The target is a YbdD/YjiX family protein from Roseobacteraceae: MASGPISSACMASDRRARSRALCGCIQAAADQTLSRSEQRRAVAFYKDPHSAQEIRQSDRERDERFWKAYRAYGDRAERLCR

The starting binder is an antibody Fv: VH: QVQLQQSGPGLVKPSGTLSLTCAVSGASITSNSYLSWVRQSPGRGLEWIGGIRHTGRASYSPSLKSRVTMSVDQPKNQFSLHLTSVTAADTAVYYCARYKGWSVYWGQGTLVTVSS VL: DIQLTQSPSSLSVSVGDRVTITCRASQAIINFLAWYQQKPGKAPKLLLYAASNLQSGVPSRFSGSGSGTDFTLTISSLQPEDFATYYCQHFLGSGFFGGGTKVEIK

Structure prediction before any mutation:
């Protein structure tokens, strides 16, 4: 099971989406698409989802790069973790 | 217990400015929260207008961005909405909301009618 | 901008029915999606957050699934108090709400 910020946040959930296999899978997708600092930023969005909205609307180059990486993570997780 | 109390006029003339204020009790707006306005017109669904942090950092719906501003009054624990150049299309029930994480508290709603 | 398309726009159903409502995003949003219930004259009420997590105090007959672009809200056995309008909302740009799904008595 891949471990890291994404899997730790996933395992803290107590709902249907939570499982050791799923949490490890989405962490593996994050390891392929996000740096560790970007993974921590993504976990912060779970606690404050409106911060993702603020970054999506930002014109700053760093935020645009993060958004592209975050989208790639989402697409990879969807394909790998069905 | 967190409560959001809205105030402001319910009737605005076309081309005028819609102005609403949301007073928060039971929690500080200087905490790590997101303060937002949402509207709902008859026959349409919910529409996000914008949001603001206690620091004054705001983001707005692209469709309204040219006409909307929001502000925070930290001493009064309040935040406000201003929408300029209103038309009949802006007639709606307006809600303020305070998010902390995914949890949300809503104001009571204010019907604002744009009419001569 | 990321659009949310809810379907159906309305449902005519009976108490006890299994109800399924879908929300489709025009671009991937992972699980940054919430579901709300709204009754006439009331502000919306949060049902599910992060696509599948049940908000405290919400009955277990409500469940959510999906990731990426396709999301589902399910009511396993509809109760009389569940007749309402349901909205999805994402947190990644403009057009944050779906168009709504009205669930009404058959």
């Amino acid at each position: 099971m891949a471990s890291g910020p994404i899997s730790s946040a996933c395992m803290a959930s107590d709902r249907r989406a939570r499982s050791r296999a799923l949490c490890g899978c989405i962490q593996a997708a994050a390891d392929q698409t996000l740096s560790r600092s970007e993974q921590r930023r993504a976990v912060a969005f779970y606690k404050d989802p409106h911060s993702a909205q603020e970054i999506r609307q930002s014109d700053r180059e760093r935020d645009e790069r993060f958004w592209k990486a975050y989208r790639a993570y989402g697409d990879r997780a969807e394909r790998l973790c069905r | 217990q967190v409560q959001l109390q809205q105030s402001g006029p319910g009737l605005v003339k076309p081309s005028g400015t819609l102005s609403l204020t949301c007073a928060v009790s039971g929690a500080s707006i200087t905490s790590n929260s997101y303060l937002s306005w949402v509207r709902q017109s008859p026959g349409r669904g919910l529409e996000w207008i914008g949001g603001i942090r206690h620091t004054g950092r705001a983001s707005y719906s692209p469709s309204l961005k040219s006409r909307v501003t929001m502000s925070v009054d930290q001493p009064k624990n309040q935040f406000s909405l201003h929408l300029t150049s209103v038309t009949a299309a802006d007639t709606a029930v307006y809600y303020c909301a305070r998010y902390k994480g995914w949890s949300v508290y809503w104001g009571q709603g204010t019907l604002v009618t744009v009419s001569s | 901008d990321i659009q949310l398309t809810q379907s159906p726009s309305s449902l005519s159903v009976s108490v006890g029915d299994r109800v399924t409502i879908t929300c489709r995003a025009s671009q991937a949003i992972i699980n940054f999606l919430a579901w709300y219930q709204q009754k006439p004259g009331k502000a919306p009420k949060l049902l599910l957050y992060a696509a599948s997590n049940l908000q405290s105090g919400v009955p277990s007959r409500f469940s959510g699934s999906g990731s990426g672009t396709d999301f589902t809200l399910t009511i396993s056995s509809l109760q009389p108090e569940d007749f309402a309008t349901y909205y999805c909302q994402h947190f990644l740009g403009s057009g944050f709400f779906g168009g709504g799904t009205k669930v009404e008595i058959k």

Numbering runs sequentially along each chain, not by an antibody scheme. Binder residues are marked heavy or light, and unmarked residues belong to the target. All structures and binding effects here are predictions from computer-built interfaces, not measurements.

The site is mostly helical. In the starting model, heavy Y99, heavy W102, light F32 and light F91 gather around the stretch from F45 to H50. Heavy R53 forms salt bridges with D48 and E54, while other heavy-chain residues meet Q53 and Q57. The light chain also covers a second surface made of W67, Y70, R71, Y73 and G74. Each variant is built on the current lead, initially this starting design, and compared with it.

## Variant 1: heavy Y34I and S59G

Heavy Y34, in CDR-H1, rests against H50 and E54 and hydrogen-bonds to Q53. Heavy S59, in CDR-H2, hydrogen-bonds to Q57. With isoleucine and glycine in their places, predicted binding is essentially unchanged, and the starting design stays.

Both hydrogen bonds disappear and the isoleucine keeps only H50, though heavy R57 now meets E54. Either those bonds contribute little, or other shifts offset their loss.

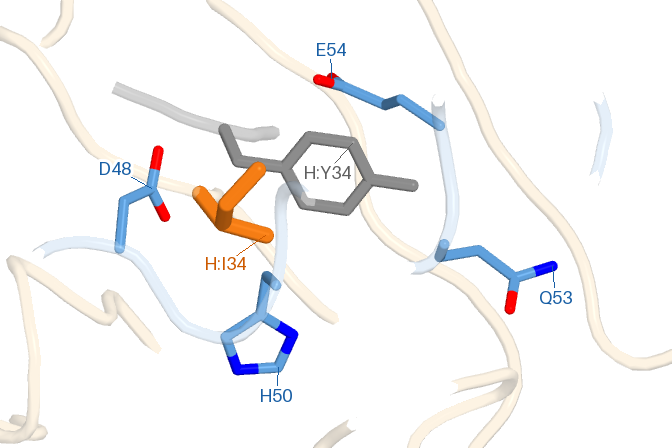
Heavy Y34I beside D48, H50, Q53 and E54, with the old side chain gray, the new one orange and target residues blue. Each close-up shows one of several predicted models, with close polar atoms joined by dashes; a bond that most other predictions lack is treated as absent in the text.

## Variant 2: heavy Y60L

Heavy Y60 in CDR-H2 only grazes Q57. Leucine here improves predicted binding, and this variant becomes the current lead.

The backbone of heavy L60 hydrogen-bonds to Q57. Elsewhere, heavy R57 reaches E54, the light A28 backbone bonds to R71, light F32 trades Y70 for Y46, and light A50 leaves Y46. Since the new local bond uses the main chain, leucine probably helps by letting the loop sit differently.

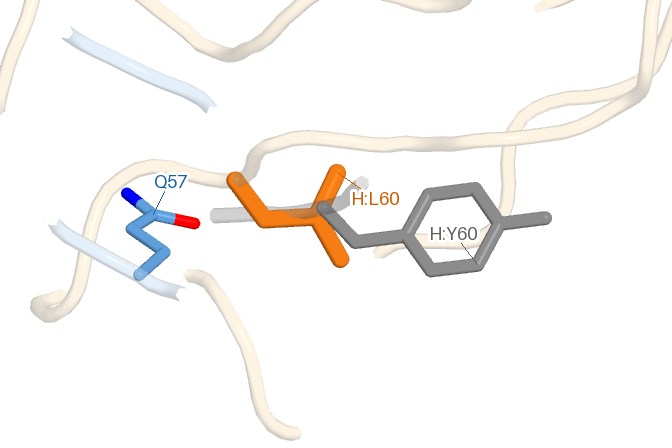
Heavy Y60L with target Q57.

## Variant 3: light N53F

Phenylalanine replaces light N53, a CDR-L2 residue lying against S13. Predicted binding is reduced, so the asparagine stays.

The ring hardly reaches S13. Light F32 regains Y70, but the heavy R57 contact with E54 and the light A28 bond to R71 are lost. A large hydrophobic ring may be a poor partner for this polar target loop.

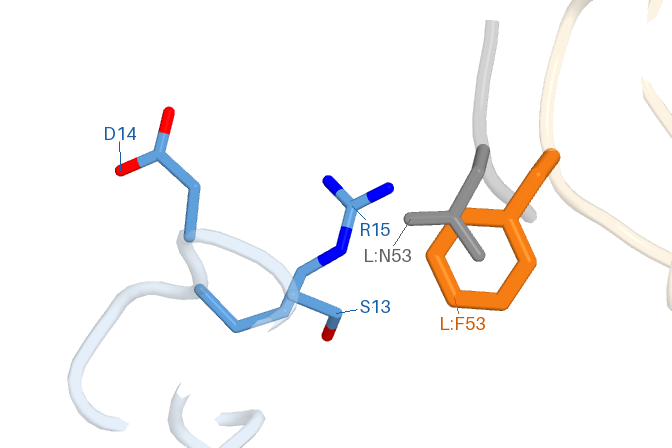
Light N53F near target S13, D14 and R15.

## Variant 4: light F32M

In CDR-L1, light F32 sits against F45, Y46 and P49. Changing it to methionine gives improved predicted binding, and the substitution is carried forward.

Light M32 keeps F45 and P49, drops Y46 and adds nothing, so the contacts do not explain the gain. One possibility is that a flexible hydrophobic chain fits this patch with less strain than a rigid ring.

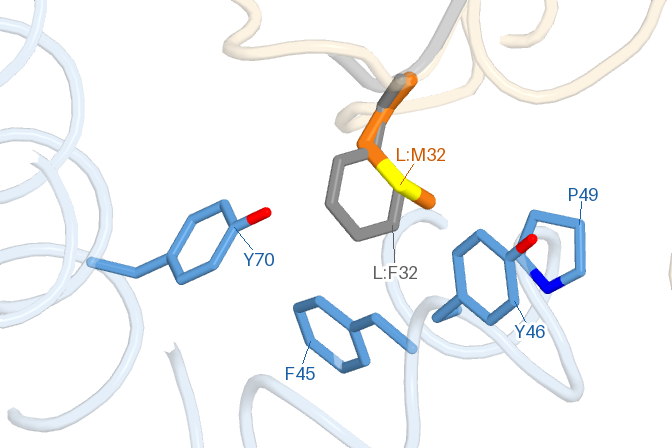
Light F32M among target F45, Y46, P49 and Y70.

## Variant 5: light F91Y

Light F91 in CDR-L3 contacts P49 and H50, and tyrosine adds just a hydroxyl to it. That addition reduces predicted binding and is not kept.

The tyrosine holds P49 and makes a backbone-to-backbone hydrogen bond with Q53, but loses H50. Heavy R57 also loses a hydrogen bond to the E54 backbone. Making room for the hydroxyl may pull the ring away from H50.

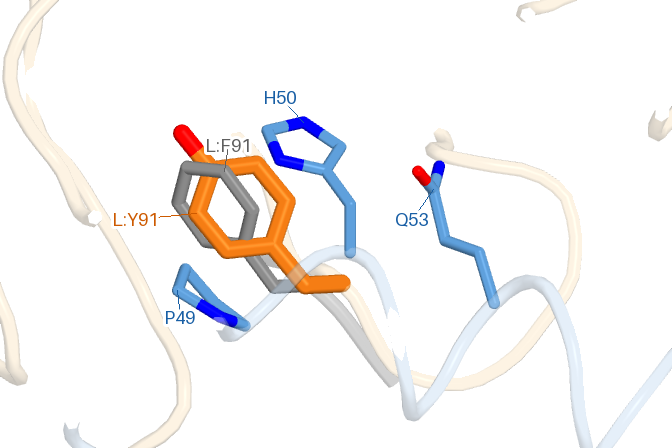
Light F91Y with target P49, H50 and Q53.

## Variant 6: heavy S59L, light F91W and G93N

In the current lead, heavy S59 brushes Q53, E54 and Q57, light F91 lies on P49 and H50, and light G93 skims A52, Q53, R56 and W67. Substituting all three sharply reduces predicted binding, and the set is discarded.

Locally, the leucine meets Q53 and Q57, the tryptophan retains P49 and H50, and the asparagine hydrogen-bonds to R56. However, heavy W48 leaves Q53, and the backbone bonds from heavy L60 and light A28 break. The added bulk may disturb how the binder seats, though no single substitution can be blamed.

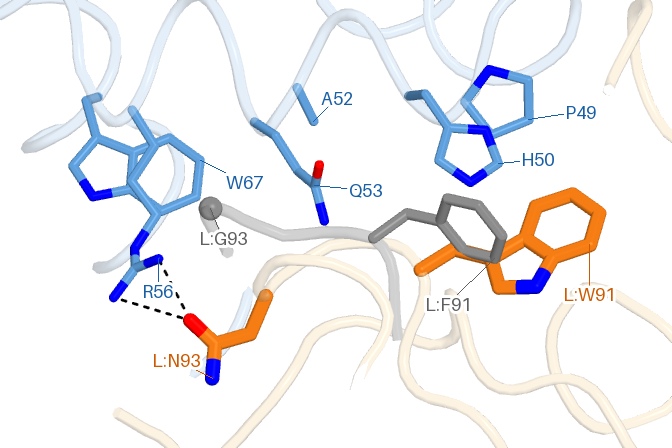
Light F91W and light G93N with target P49, H50, A52, Q53, R56 and W67.

## Variant 7: heavy Y99I

Heavy Y99 in CDR-H3 leans on H50. With isoleucine there, predicted binding is reduced and the current lead stands.

Isoleucine still touches H50, but heavy R57 loses its bond to the E54 backbone. The cost may come from that indirect shift as much as from removing the ring.

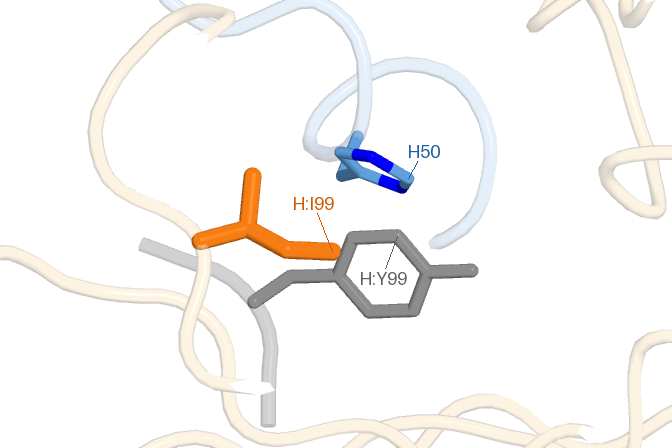
Heavy Y99I next to target H50.

## Variant 8: light Y49H

Light Y49 is a framework residue in marginal contact with Y46. Histidine leaves predicted binding about the same and is not adopted.

The smaller ring has no consistent target contact, while light M32 picks up Y46. The original contact appears to matter little.

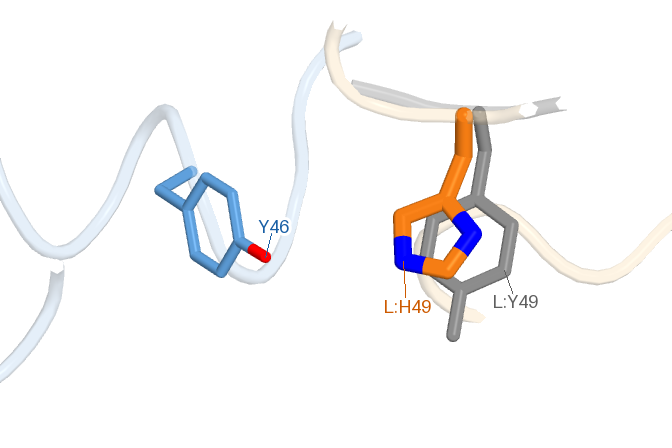
Light Y49H near target Y46.

## Variant 9: heavy W102F

Heavy W102 in CDR-H3 covers P49 and hydrogen-bonds to the Y46 backbone. Predicted binding is reduced when it becomes phenylalanine, so tryptophan is retained.

Phenylalanine contacts Y46 and P49 but has no ring NH to donate. New light-chain hydrogen bonds form to Y46, S13 and Q53, while those from heavy R57 and light A28 vanish. The indole's combination of broad surface and a donor is probably what suits this spot.

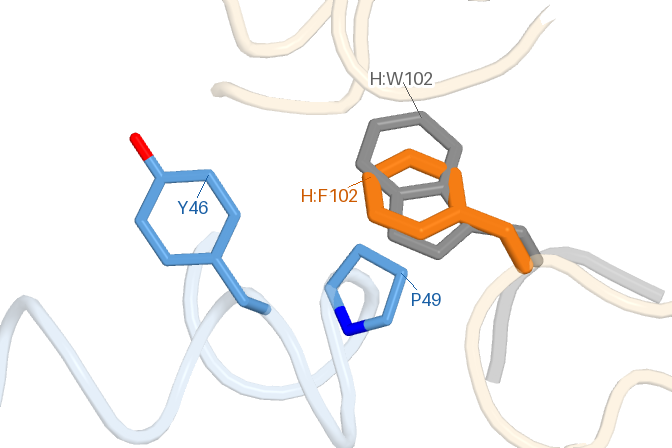
Heavy W102F with target Y46 and P49.

## Variant 10: light I30L, N31R and S52I

Light I30 in CDR-L1 lies across Y70, Y73 and G74. Neither its neighbor light N31 nor light S52 in CDR-L2 has a stable target contact. Together, the three substitutions improve predicted binding, and all enter the current lead.

Light L30 keeps the same partners and adds a backbone hydrogen bond to Y46. Light I52 reaches A17, and light R31 loosely borders S13, A17, L22 and Y46. Heavy W102 and light M32 also close in on Y46. Better enclosure of that tyrosine and a wider footprint are plausible reasons, but the individual contributions cannot be separated.

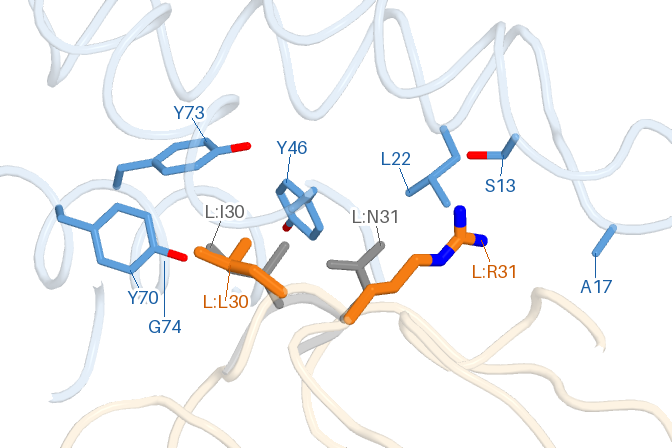
Light I30L and light N31R with target S13, A17, L22, Y46, Y70, Y73 and G74.

## Variant 11: heavy Y99I in a new background

Heavy Y99 still rests on H50 in the updated lead and is again changed to isoleucine. This time predicted binding is practically unchanged, and the tyrosine stays.

The H50 contact survives, light I52 gains S13, and no loss appears at heavy R57. Compared with variant 7, this suggests that the cost of a substitution depends on the surrounding interface, and that a ring is not strictly required here.

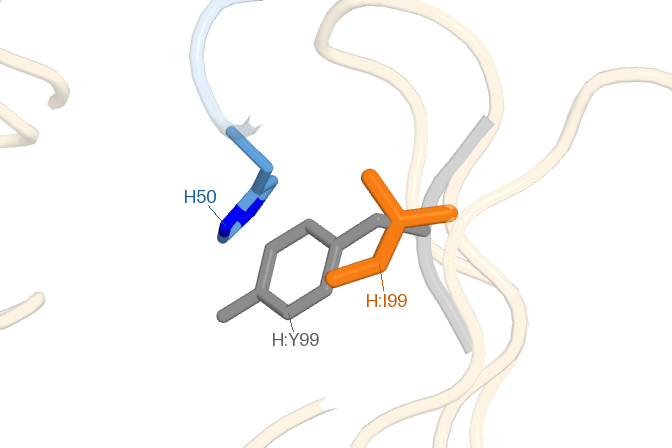
Heavy Y99I and target H50.

## Variant 12: heavy G101L and light L30F

Heavy G101 in CDR-H3 lightly touches K47, D48, P49 and H50. Light L30 contacts Y70, Y73 and G74, with its backbone bonded to Y46. Enlarging both greatly reduces predicted binding, and neither change is kept.

The leucine meets K47 and D48, the phenylalanine extends to A77, and light R31 gains a salt bridge with D14. Against that, the backbone bonds to Y46 and R71 are lost, as are the heavy Y34 contact with E54 and the light I52 contact with A17. Either larger residue could be displacing the loops.

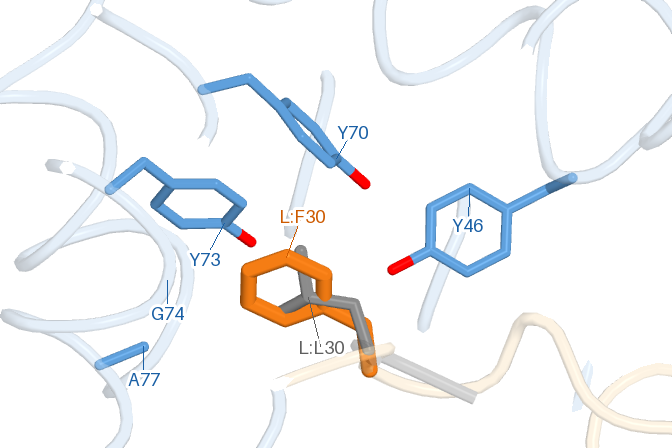
Light L30F with target Y46, Y70, Y73, G74 and A77.

## Variant 13: light N53Y

Light N53 now makes only glancing contact with S13 and D14. Tyrosine in its place reduces predicted binding and is dropped.

The new ring lies against both residues and hydrogen-bonds to S13, but heavy W102 loses its packing against Y46. Both aromatics tried here coincide with losses elsewhere, so bulk at this edge may unsettle more useful contacts.

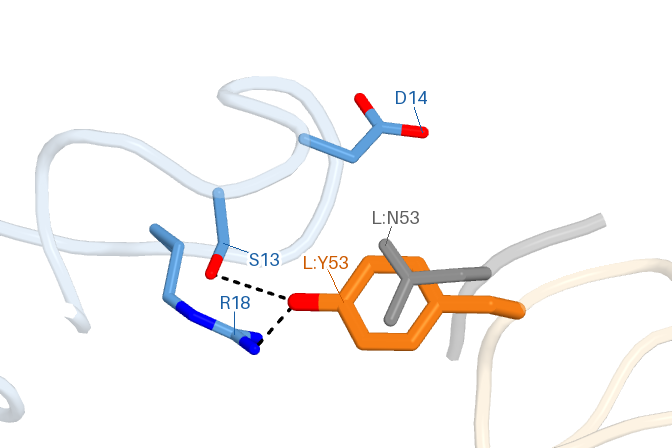
Light N53Y near target S13, D14 and R18.

## Variant 14: heavy G101F

Heavy G101, which skirts K47 through H50, changes alone to phenylalanine. The result is reduced predicted binding, so glycine remains.

Heavy F101 contacts K47 and D48 and bonds to H50 through its backbone, and heavy R57 gains a salt bridge with D63. Yet heavy W102, next in the loop, loses its packing against Y46. Glycine's small size or backbone freedom may help CDR-H3 settle, which would also fit variant 12.

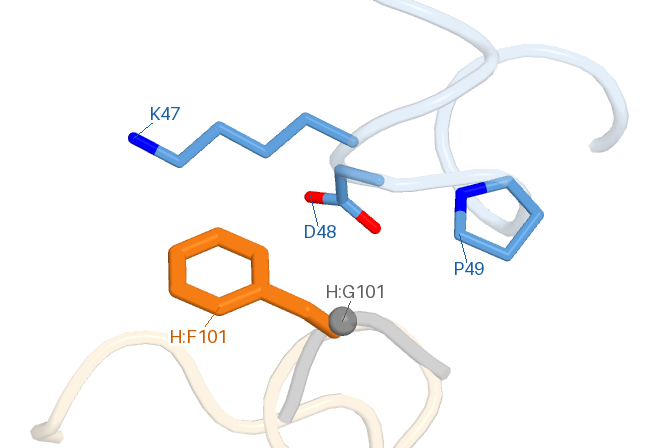
Heavy G101F beside target K47, D48 and P49.

## Variant 15: light Q27T

Light Q27 in CDR-L1 is just within reach of R71. With threonine, predicted binding is strongly reduced, and the glutamine is kept.

Threonine hydrogen-bonds to R71 and no contact is lost elsewhere, leaving the large drop unexplained. An extra hydrogen bond in a model is not enough to judge a substitution.

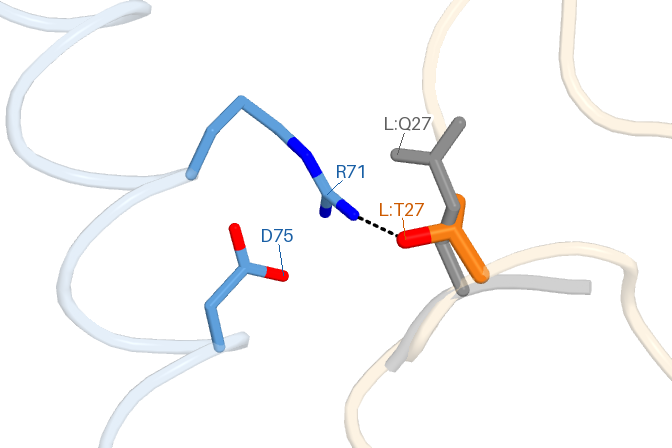
Light Q27T with target R71 and D75.

## Variant 16: light L92P

Light L92 in CDR-L3 nestles against W67 and Y70. Proline brings a large reduction in predicted binding and is rejected.

It keeps W67 but exchanges Y70 for A52. The backbone bonds from light A28 and light L30 disappear, along with heavy W102 packing against Y46. Proline restricts the main chain and removes its NH, so a distortion of CDR-L3 may spread to nearby loops.

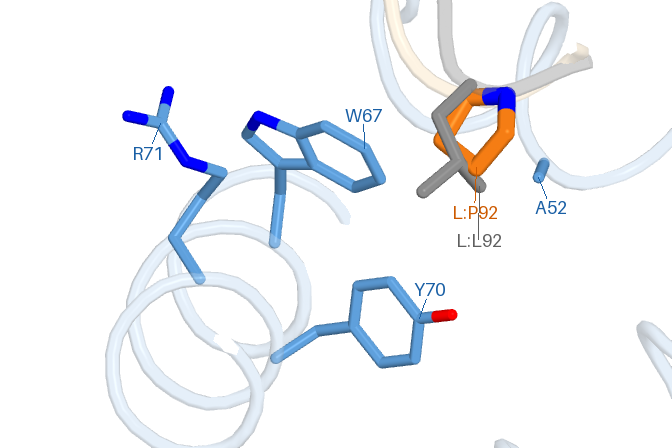
Light L92P among target A52, W67, Y70 and R71.

## Variant 17: heavy S59N and light G95F

Heavy S59 sits at the fringe of Q53, E54 and Q57, while the backbone of light G95 in CDR-L3 hydrogen-bonds to Q53. Predicted binding is reduced for this pair, which is not carried forward.

The asparagine contacts E54 and bonds to Q57, but heavy L60 loses its own bond to Q57 and heavy Y34 leaves E54. The phenylalanine lies against H50 and Q53, and the backbone bond to Q53 passes to light G93. The new contacts seem largely to displace existing ones, and either substitution could be responsible.

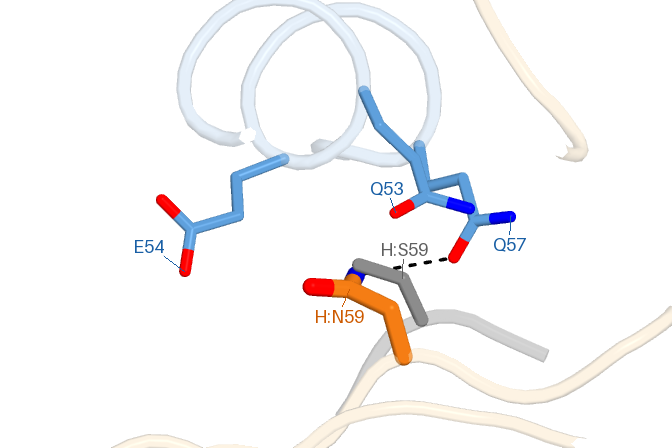
Heavy S59N with target Q53, E54 and Q57.

## Variant 18: heavy Y99F and light L30M

Heavy Y99 contacts H50, and light L30 spans Y70, Y73 and G74 while bonding to Y46 through its backbone. With phenylalanine and methionine respectively, predicted binding is improved, and the pair joins the current lead.

Heavy F99 holds H50 without the hydroxyl. Light M30 gives up Y70 and reaches A77, keeping Y73, G74 and the Y46 bond that was lost in variant 12. A flexible chain may extend along this helix without moving the backbone, although neither substitution is tested alone.

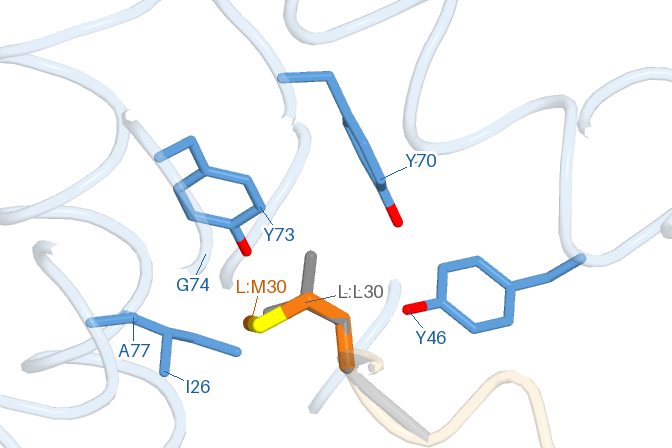
Light L30M with target I26, Y46, Y70, Y73, G74 and A77.

## The final design and what the target favors

Variant 18 is the best design overall: VH: QVQLQQSGPGLVKPSGTLSLTCAVSGASITSNSYLSWVRQSPGRGLEWIGGIRHTGRASLSPSLKSRVTMSVDQPKNQFSLHLTSVTAADTAVYYCARFKGWSVYWGQGTLVTVSS VL: DIQLTQSPSSLSVSVGDRVTITCRASQAIMRMLAWYQQKPGKAPKLLLYAAINLQSGVPSRFSGSGSGTDFTLTISSLQPEDFATYYCQHFLGSGFFGGGTKVEIK

It carries heavy Y60L and Y99F, plus light I30M, N31R, F32M and S52I. Its predicted binding is greatly improved over the start, and the interface is modelled with confidence.

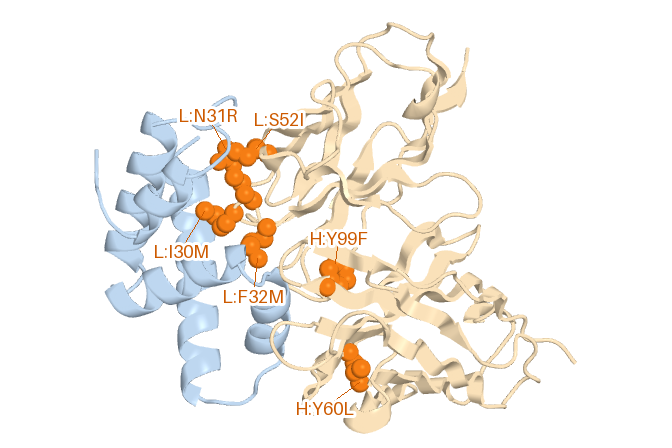
The whole final complex, with the target pale blue, the binder pale orange and side chains that differ from the start as orange spheres.

The predictions favor a hydrophobic cover over F45, Y46, P49 and H50. That means tryptophan at heavy 102 for packing and a hydrogen bond, phenylalanine at light 91, and flexible methionine at light 32. Heavy 99 needs to cover H50, with an aromatic the safer choice and isoleucine tolerated in only one of two backgrounds.

On the helix running from W67 to A77, the models favor leucine at light 92 and leucine or methionine at light 30. The support for light 30, like that for light R31 and light I52, comes only from combined substitutions. Leucine at heavy 60 helps by itself. The polar contacts worth preserving appear to be the heavy R53 salt bridges to D48 and E54, which are never varied, and the backbone bonds from heavy L60 to Q57, light A28 to R71 and light M30 to Y46.

The predictions argue against aromatics at light 53, larger rings at light 91, proline at light 92 and threonine at light 27. They also favor keeping glycine at heavy 101 and, less certainly, at light 93 and 95. Above all, they disfavor added bulk that wins a local contact while loosening the packing around Y46 or breaking those backbone bonds.